Client: The site on this putative NUDIX hydrolase has a loop tryptophan right after a pair of lysines. What suits a nanobody to such a surface?

The target is MSVKNFVRVIIQNEKGELLVIFEKKWNCWVFPGGKIEPNEAPLEAAKREAFEETNLVIEDLEIVAEKVFSGKNQSCIGYLVKVNRYSGEVKNKELEKIADIKFKQIDYEFAVNRLFYAIEF

The starting nanobody is QVQLVESGGGLVQAGGSLRLSCAASGFTFSRAHFYWYRQAPGKEREWVAAINLRIGITRYADSVKGRFTISRDNAKNTVYLQMNSLKPEDTAVYYCNVEIRIASLYSEDYWGQGTQVTVSA

Structure prediction before any mutation:
Amino acid sequence: MSVKNFVRVIIQNEKGELLVIFEKKWNCWVFPGGKIEPNEAPLEAAKREAFEETNLVIEDLEIVAEKVFSGKNQSCIGYLVKVNRYSGEVKNKELEKIADIKFKQIDYEFAVNRLFYAIEF
Amino acid sequence: QVQLVESGGGLVQAGGSLRLSCAASGFTFSRAHFYWYRQAPGKEREWVAAINLRIGITRYADSVKGRFTISRDNAKNTVYLQMNSLKPEDTAVYYCNVEIRIASLYSEDYWGQGTQVTVSA
């Protein structure tokens, strides 16, 4: 049974730090992102979710990884999107779901290899 | 495959105690949230207690606070419900339930078969 596919975005600042959000439900850090809506392309979803969660406008996007996820009752594709340019100031726009947003120093190759899961610090 | 096996139910007099166990297998224990639910005859299933297995944070329904304690033994992949000061209104089938994160944005629920707890006056 297929469910909505999803995106996660890599937003890097001038210091090389990656933007992460702290999820209240699972009590862990993840990259910004969300479900792809019907008739929405992965890159469109990346732009919408980044703005909805963090207030950032992202541009010059490319998909750098895909992974198929299959559970007992669900299957979907996760897309990892690299952001080459962004503007705006970070703001937590989903206070009910997100406890914190910050830039953290995270190795890029580690990020690409593990971003579909929670990030342990 | 995920399996949950409850045990420890039975008949007890009011004021007594019981300890329920939920033995779990088939998933990464640390990436799950465990819940105890109960269902009395003719009533809807209701939440009793929760534990986040990664960090050990617990929550309780108001009706059981101070009397029931949820805990875990990570080495045995087992979650417990210690029920003290039992009352006739605690009579119900008790179910363990696990929510397992299968992808960044998705989880799946699994249920045990339940164990009967009967509290006599």

Consultant: We can compare mutants, numbering each chain sequentially rather than by an antibody scheme. Every structure and outcome here is computed, not measured. The start, our working design for now, has no reliable pose on the target.

Client: Take serine 104 to histidine with glutamate 108 to glutamine, both in CDR3.

Consultant: Neither original residue has contacts we can trust. The pair is expected to reduce affinity. The mutant also lacks a reliable pose, so contacts offer no explanation, and we keep the start.

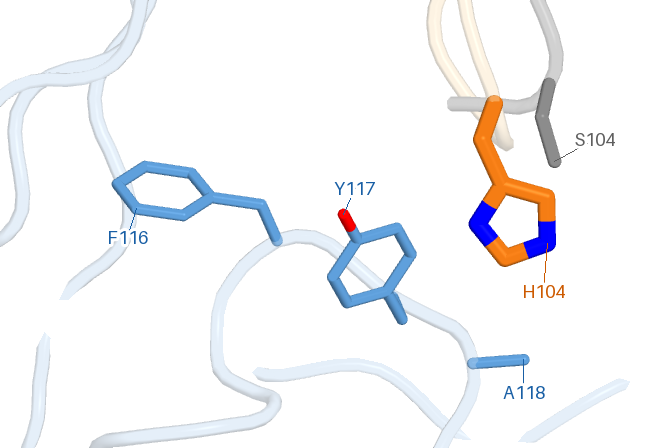
Serine 104 to histidine near target Phe116, Tyr117 and Ala118, with the old binder overlaid on the new pose, the old side chain gray, the new orange and target residues blue. In every panel, a dashed line is a polar contact in that particular model; the text counts only contacts that most of the models share.

Client: What about histidine 33 to isoleucine, in CDR1?

Consultant: His33 likewise has no dependable partners. This swap is expected to enhance affinity greatly, and it enters the working design. A pose emerges with Ile33 against target Lys25 and Trp26. A branched hydrocarbon probably suits the indole ring and the lysine's nonpolar stem better than polar histidine does.

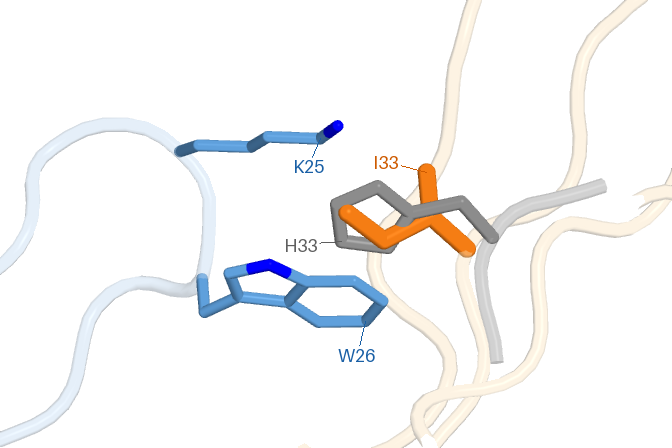
Histidine 33 to isoleucine, with target Lys25 and Trp26.

Client: And tyrosine 106 to phenylalanine?

Consultant: In CDR3, Tyr106 touches target Val3, Lys35 and Cys76 and hydrogen-bonds to the Lys4 backbone. The swap is expected to enhance affinity, so it stays. Phe106 retains Val3 and Cys76 and adds Phe69, Ser70, Gly71, Gln74 and Ser75. Losing the hydroxyl seems to let the ring settle into this uncharged patch. Binder Ile102 also reaches target Gly71, and binder Glu108 bonds to the Asn73 backbone.

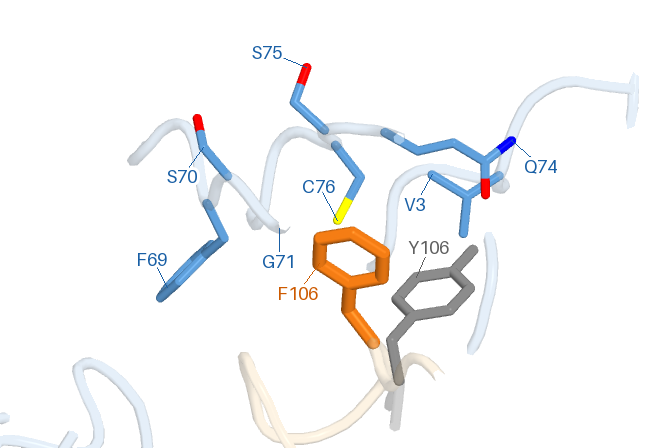
Tyrosine 106 to phenylalanine, with target Val3, Phe69 to Gly71 and Gln74 to Cys76.

Client: Suppose we combine alanine 32 to serine with phenylalanine 106 to leucine.

Consultant: Ala32 in CDR1 only grazes target Trp26, while Phe106 occupies that patch. Affinity is expected to fall sharply. Ser32 still grazes Trp26, but Leu106 keeps only Phe69, Gln74 and Cys76. The smaller side chain may underfill the space, though the serine could share the blame.

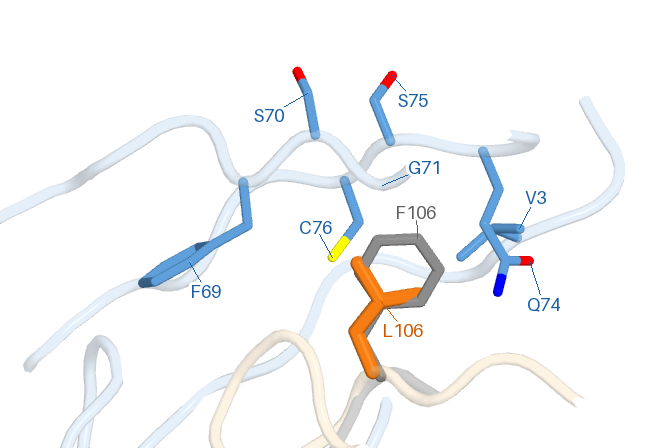
Phenylalanine 106 to leucine, with target Val3, Phe69, Gln74 and Cys76.

Client: How does isoleucine 33 to threonine fare?

Consultant: Ile33 rests on target Lys25 and Trp26. Threonine is expected to reduce affinity greatly. It makes no lasting contact, and a new salt bridge from binder Arg31 to target Glu120 does not compensate. Branching alone is apparently insufficient without isoleucine's length and nonpolar surface.

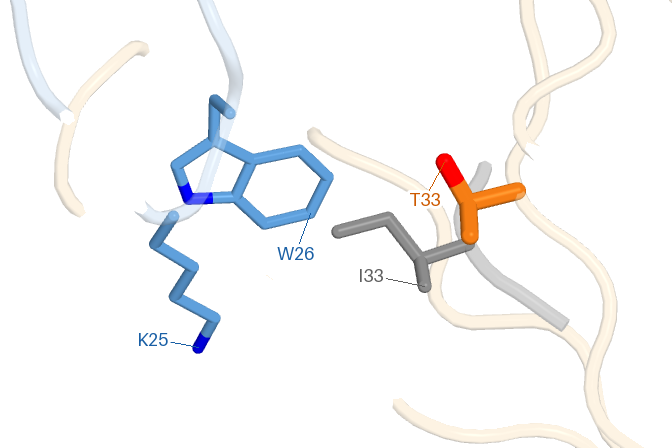
Isoleucine 33 to threonine, with target Lys25 and Trp26.

Client: Glutamate 108 to tryptophan?

Consultant: Glu108 lies against target Gly71 and Lys72 and hydrogen-bonds to the backbone of Lys72, Asn73 and Gln74. We expect a large loss of affinity. The pose becomes unreliable, plausibly because an indole cannot replace a carboxylate accepting bonds from that loop.

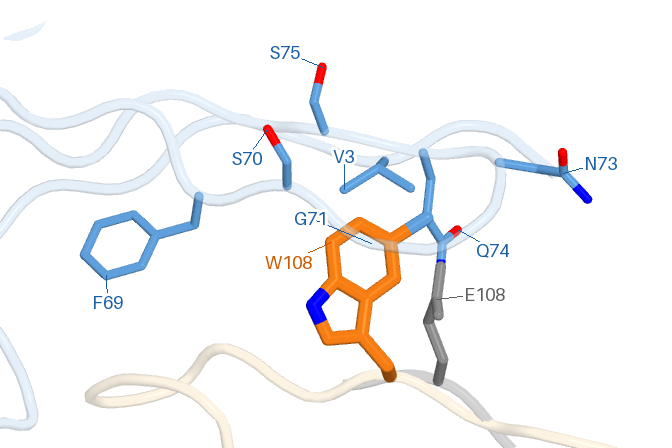
Glutamate 108 to tryptophan, with target Gly71, Asn73, Gln74 and nearby residues.

Client: What of glutamate 108 to arginine plus tyrosine 110 to glutamate?

Consultant: Glu108 holds that loop, and Tyr110, also in CDR3, leans on target Lys72. Together the swaps are expected to reduce affinity considerably. Glu110 forms a salt bridge with Lys72, but Arg108 merely touches that lysine, without the backbone bonds. Those bonds may be worth more than the new charge pair.

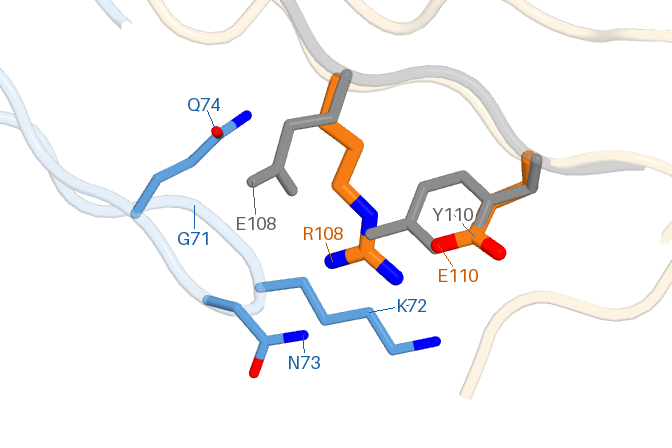
Glutamate 108 to arginine and tyrosine 110 to glutamate, with target Gly71 to Gln74.

Client: Consider arginine 54 to aspartate with phenylalanine 106 to tryptophan.

Consultant: Arg54 in CDR2 hydrogen-bonds to the backbone of target Trp26 and Asn27, and Phe106 sits in its patch. Much weaker affinity is expected. Trp106 keeps the same partners, while Asp54 loses steady contact and binder Glu108 loses its bond to target Asn73. Aspartate is short and a poor partner for backbone carbonyls, but the larger ring may also contribute.

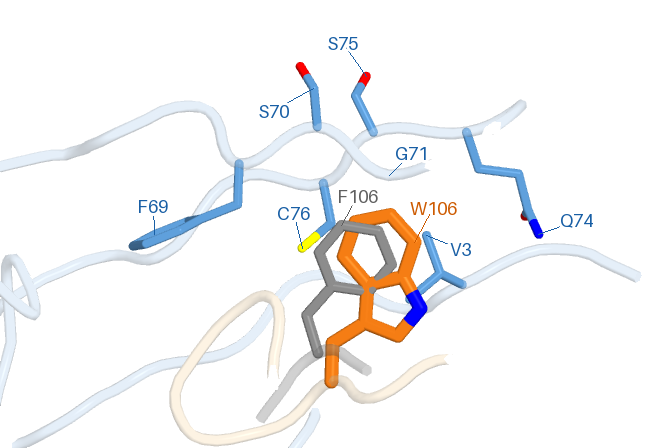
Phenylalanine 106 to tryptophan, with target Val3, Phe69 to Gly71 and Gln74 to Cys76.

Client: And alanine 103 to leucine with phenylalanine 106 to leucine?

Consultant: Ala103 in CDR3 nestles against target Phe6 and Phe69, and Phe106 also touches Phe69. This mutant is expected to reduce affinity markedly, and it has no trustworthy pose. Leu103 may crowd the rings, although Leu106 already appears in another poor mutant.

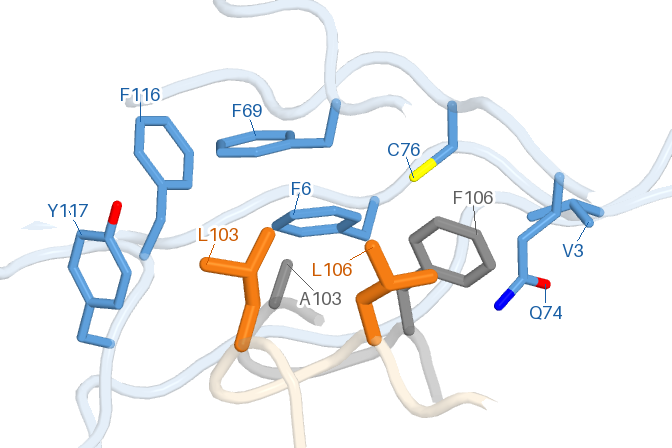
Alanine 103 to leucine and phenylalanine 106 to leucine, with target Val3, Phe6, Phe69 and Cys76.

Client: Arginine 31 to leucine with phenylalanine 106 to tyrosine?

Consultant: Arg31 in CDR1 just brushes target Trp26, and Phe106 spans Val3 and the patch around Gly71. A steep drop in affinity is expected. Leu31 skims Trp26 and Ala118, while Tyr106 returns to the Lys4 backbone and leaves Phe69 and Gly71. The hydroxyl probably redirects the ring, consistent with the earlier single swap here.

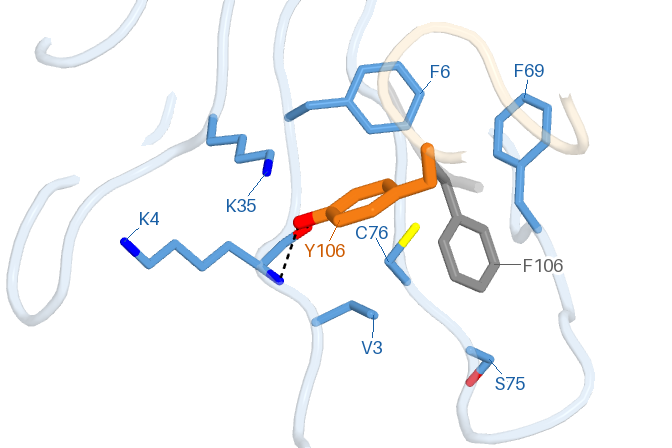
Phenylalanine 106 to tyrosine, with target Val3, Lys4, Phe6, Lys35 and Cys76.

Client: How about isoleucine 33 to threonine with alanine 103 to phenylalanine?

Consultant: Ile33 meets target Lys25 and Trp26, and Ala103 meets Phe6 and Phe69. The combination is expected to reduce affinity greatly, and no dependable pose remains. Thr33 is damaging alone, so this says little about Phe103.

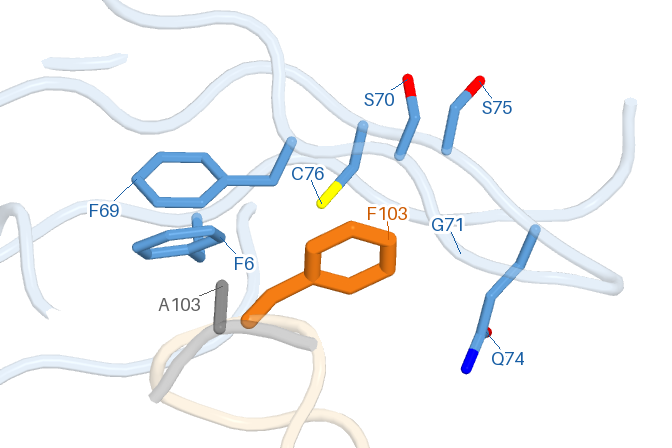
Alanine 103 to phenylalanine, with target Phe6, Phe69 and nearby residues.

Client: Serine 30 to arginine with asparagine 52 to valine?

Consultant: Ser30 in CDR1 has no steady partner, and Asn52 in CDR2 hydrogen-bonds to the target Trp26 backbone. The pair is expected to enhance affinity and joins the working design. Arg30 stays unengaged, and Val52 lightly touches Lys25 and Trp26. Binder Arg54 loses its Trp26 bond, but binder Arg59 gains bonds to the Lys24 and Lys25 backbone, and binder Ile57 meets Asn27. CDR2 may seat better, though neither swap can claim that alone.

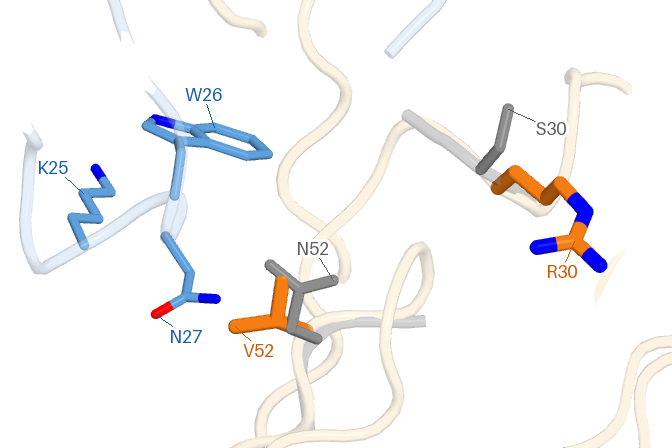
Serine 30 to arginine and asparagine 52 to valine, with target Lys25, Trp26 and Asn27.

Client: What about isoleucine 55 to valine with leucine 105 to phenylalanine?

Consultant: Ile55 in CDR2 touches target Asn27, and Leu105 in CDR3 touches Phe6, Arg8 and Gly34. Affinity is expected to rise, and both swaps carry forward. Val55 keeps Asn27, Phe105 adds Gly33 and Lys35, and binder Arg31 bonds to the target Ala118 backbone. A flat ring plausibly suits the surface the glycines leave open, though its effect is not isolated.

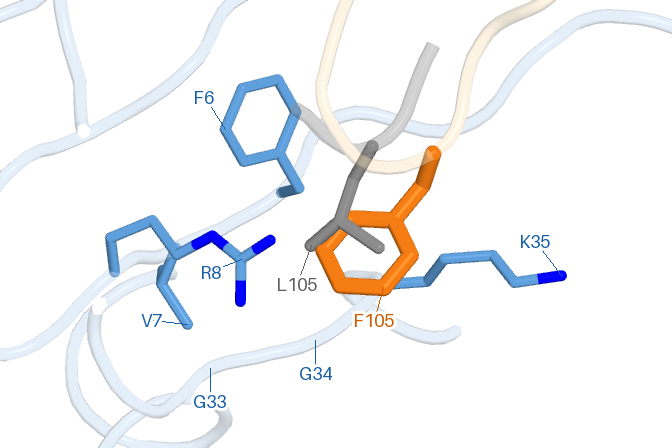
Leucine 105 to phenylalanine, with target Phe6 to Arg8 and Gly33 to Lys35.

Client: Arginine 59 to lysine with arginine 101 to glycine?

Consultant: Arg59 grips the target backbone at Lys24 and Lys25. Arg101 in CDR3 forms a salt bridge with target Glu23 and lies on Trp26, despite the like charge of target Arg8 nearby. These swaps are expected to reduce affinity substantially. Lys59 only brushes Lys24, and Gly101 hardly reaches Trp26. Either loss could matter, and positive charge alone does not preserve the bonds at 59.

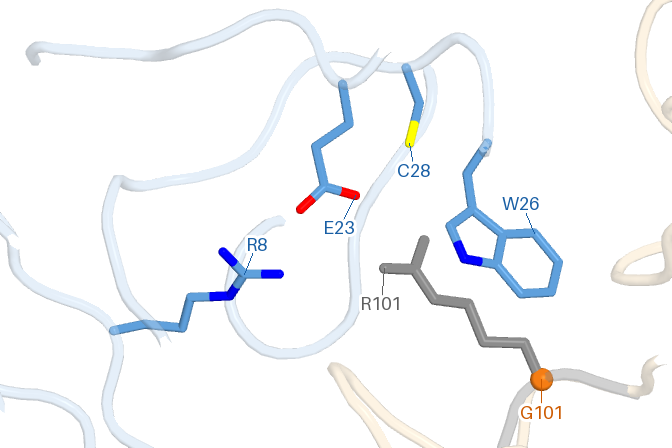
Arginine 101 to glycine, with target Arg8, Glu23, Trp26 and Cys28.

Client: And arginine 101 to valine by itself?

Consultant: Starting from the same Arg101 contacts, we expect much lower affinity. Val101 still touches target Trp26 but cannot pair with Glu23, and binder Arg54 and Arg59 lose their bonds to target Asn27 and Lys25. The salt bridge seems to outweigh any repulsion from target Arg8.

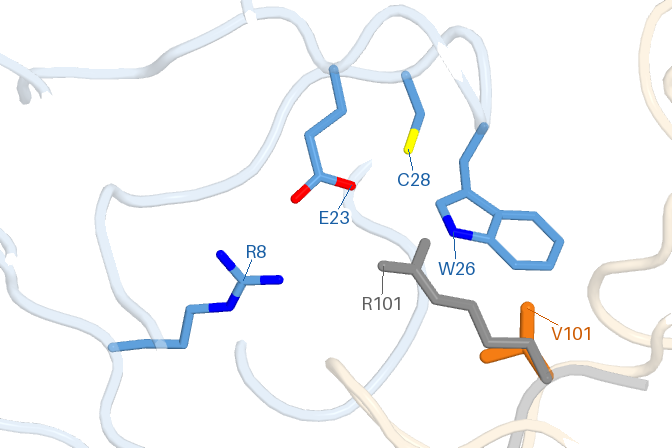
Arginine 101 to valine, with target Arg8, Glu23, Trp26 and Cys28.

Client: Which design comes out best overall?

Consultant: The working design with Arg30, Ile33, Val52, Val55, Phe105 and Phe106. Its interface is confidently modelled, and its expected affinity is far above the start's.

Its sequence is QVQLVESGGGLVQAGGSLRLSCAASGFTFRRAIFYWYRQAPGKEREWVAAIVLRVGITRYADSVKGRFTISRDNAKNTVYLQMNSLKPEDTAVYYCNVEIRIASFFSEDYWGQGTQVTVSA

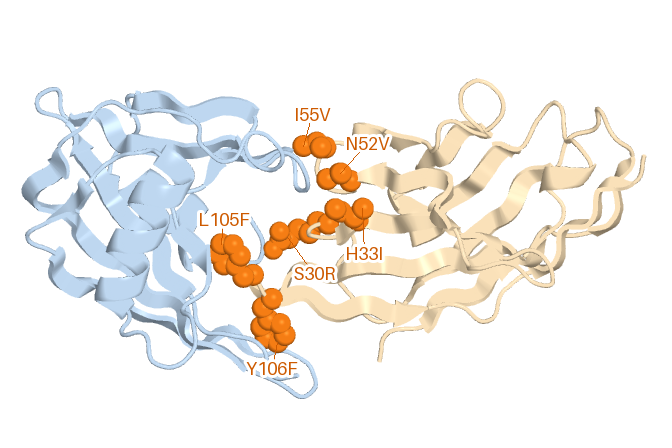
The final complex, with the target pale blue, the binder pale orange and side chains that differ from the start as orange spheres.

Client: So what does this target want?

Consultant: Around target Glu23 to Asn27, the predictions favor nonpolar isoleucine at binder position 33 and arginine at 101 for the salt bridge. They favor phenylalanine at 106 for the patch between target Val3 and Cys76, and glutamate at 108 for the backbone around target Lys72. Paired swaps lend weaker support to backbone-bonding arginines at 54 and 59, small alanine at 103 and an aromatic ring at 105. They argue against polar residues at 33, a hydroxyl on the ring at 106, and giving up the charged side chains at 101 and 108.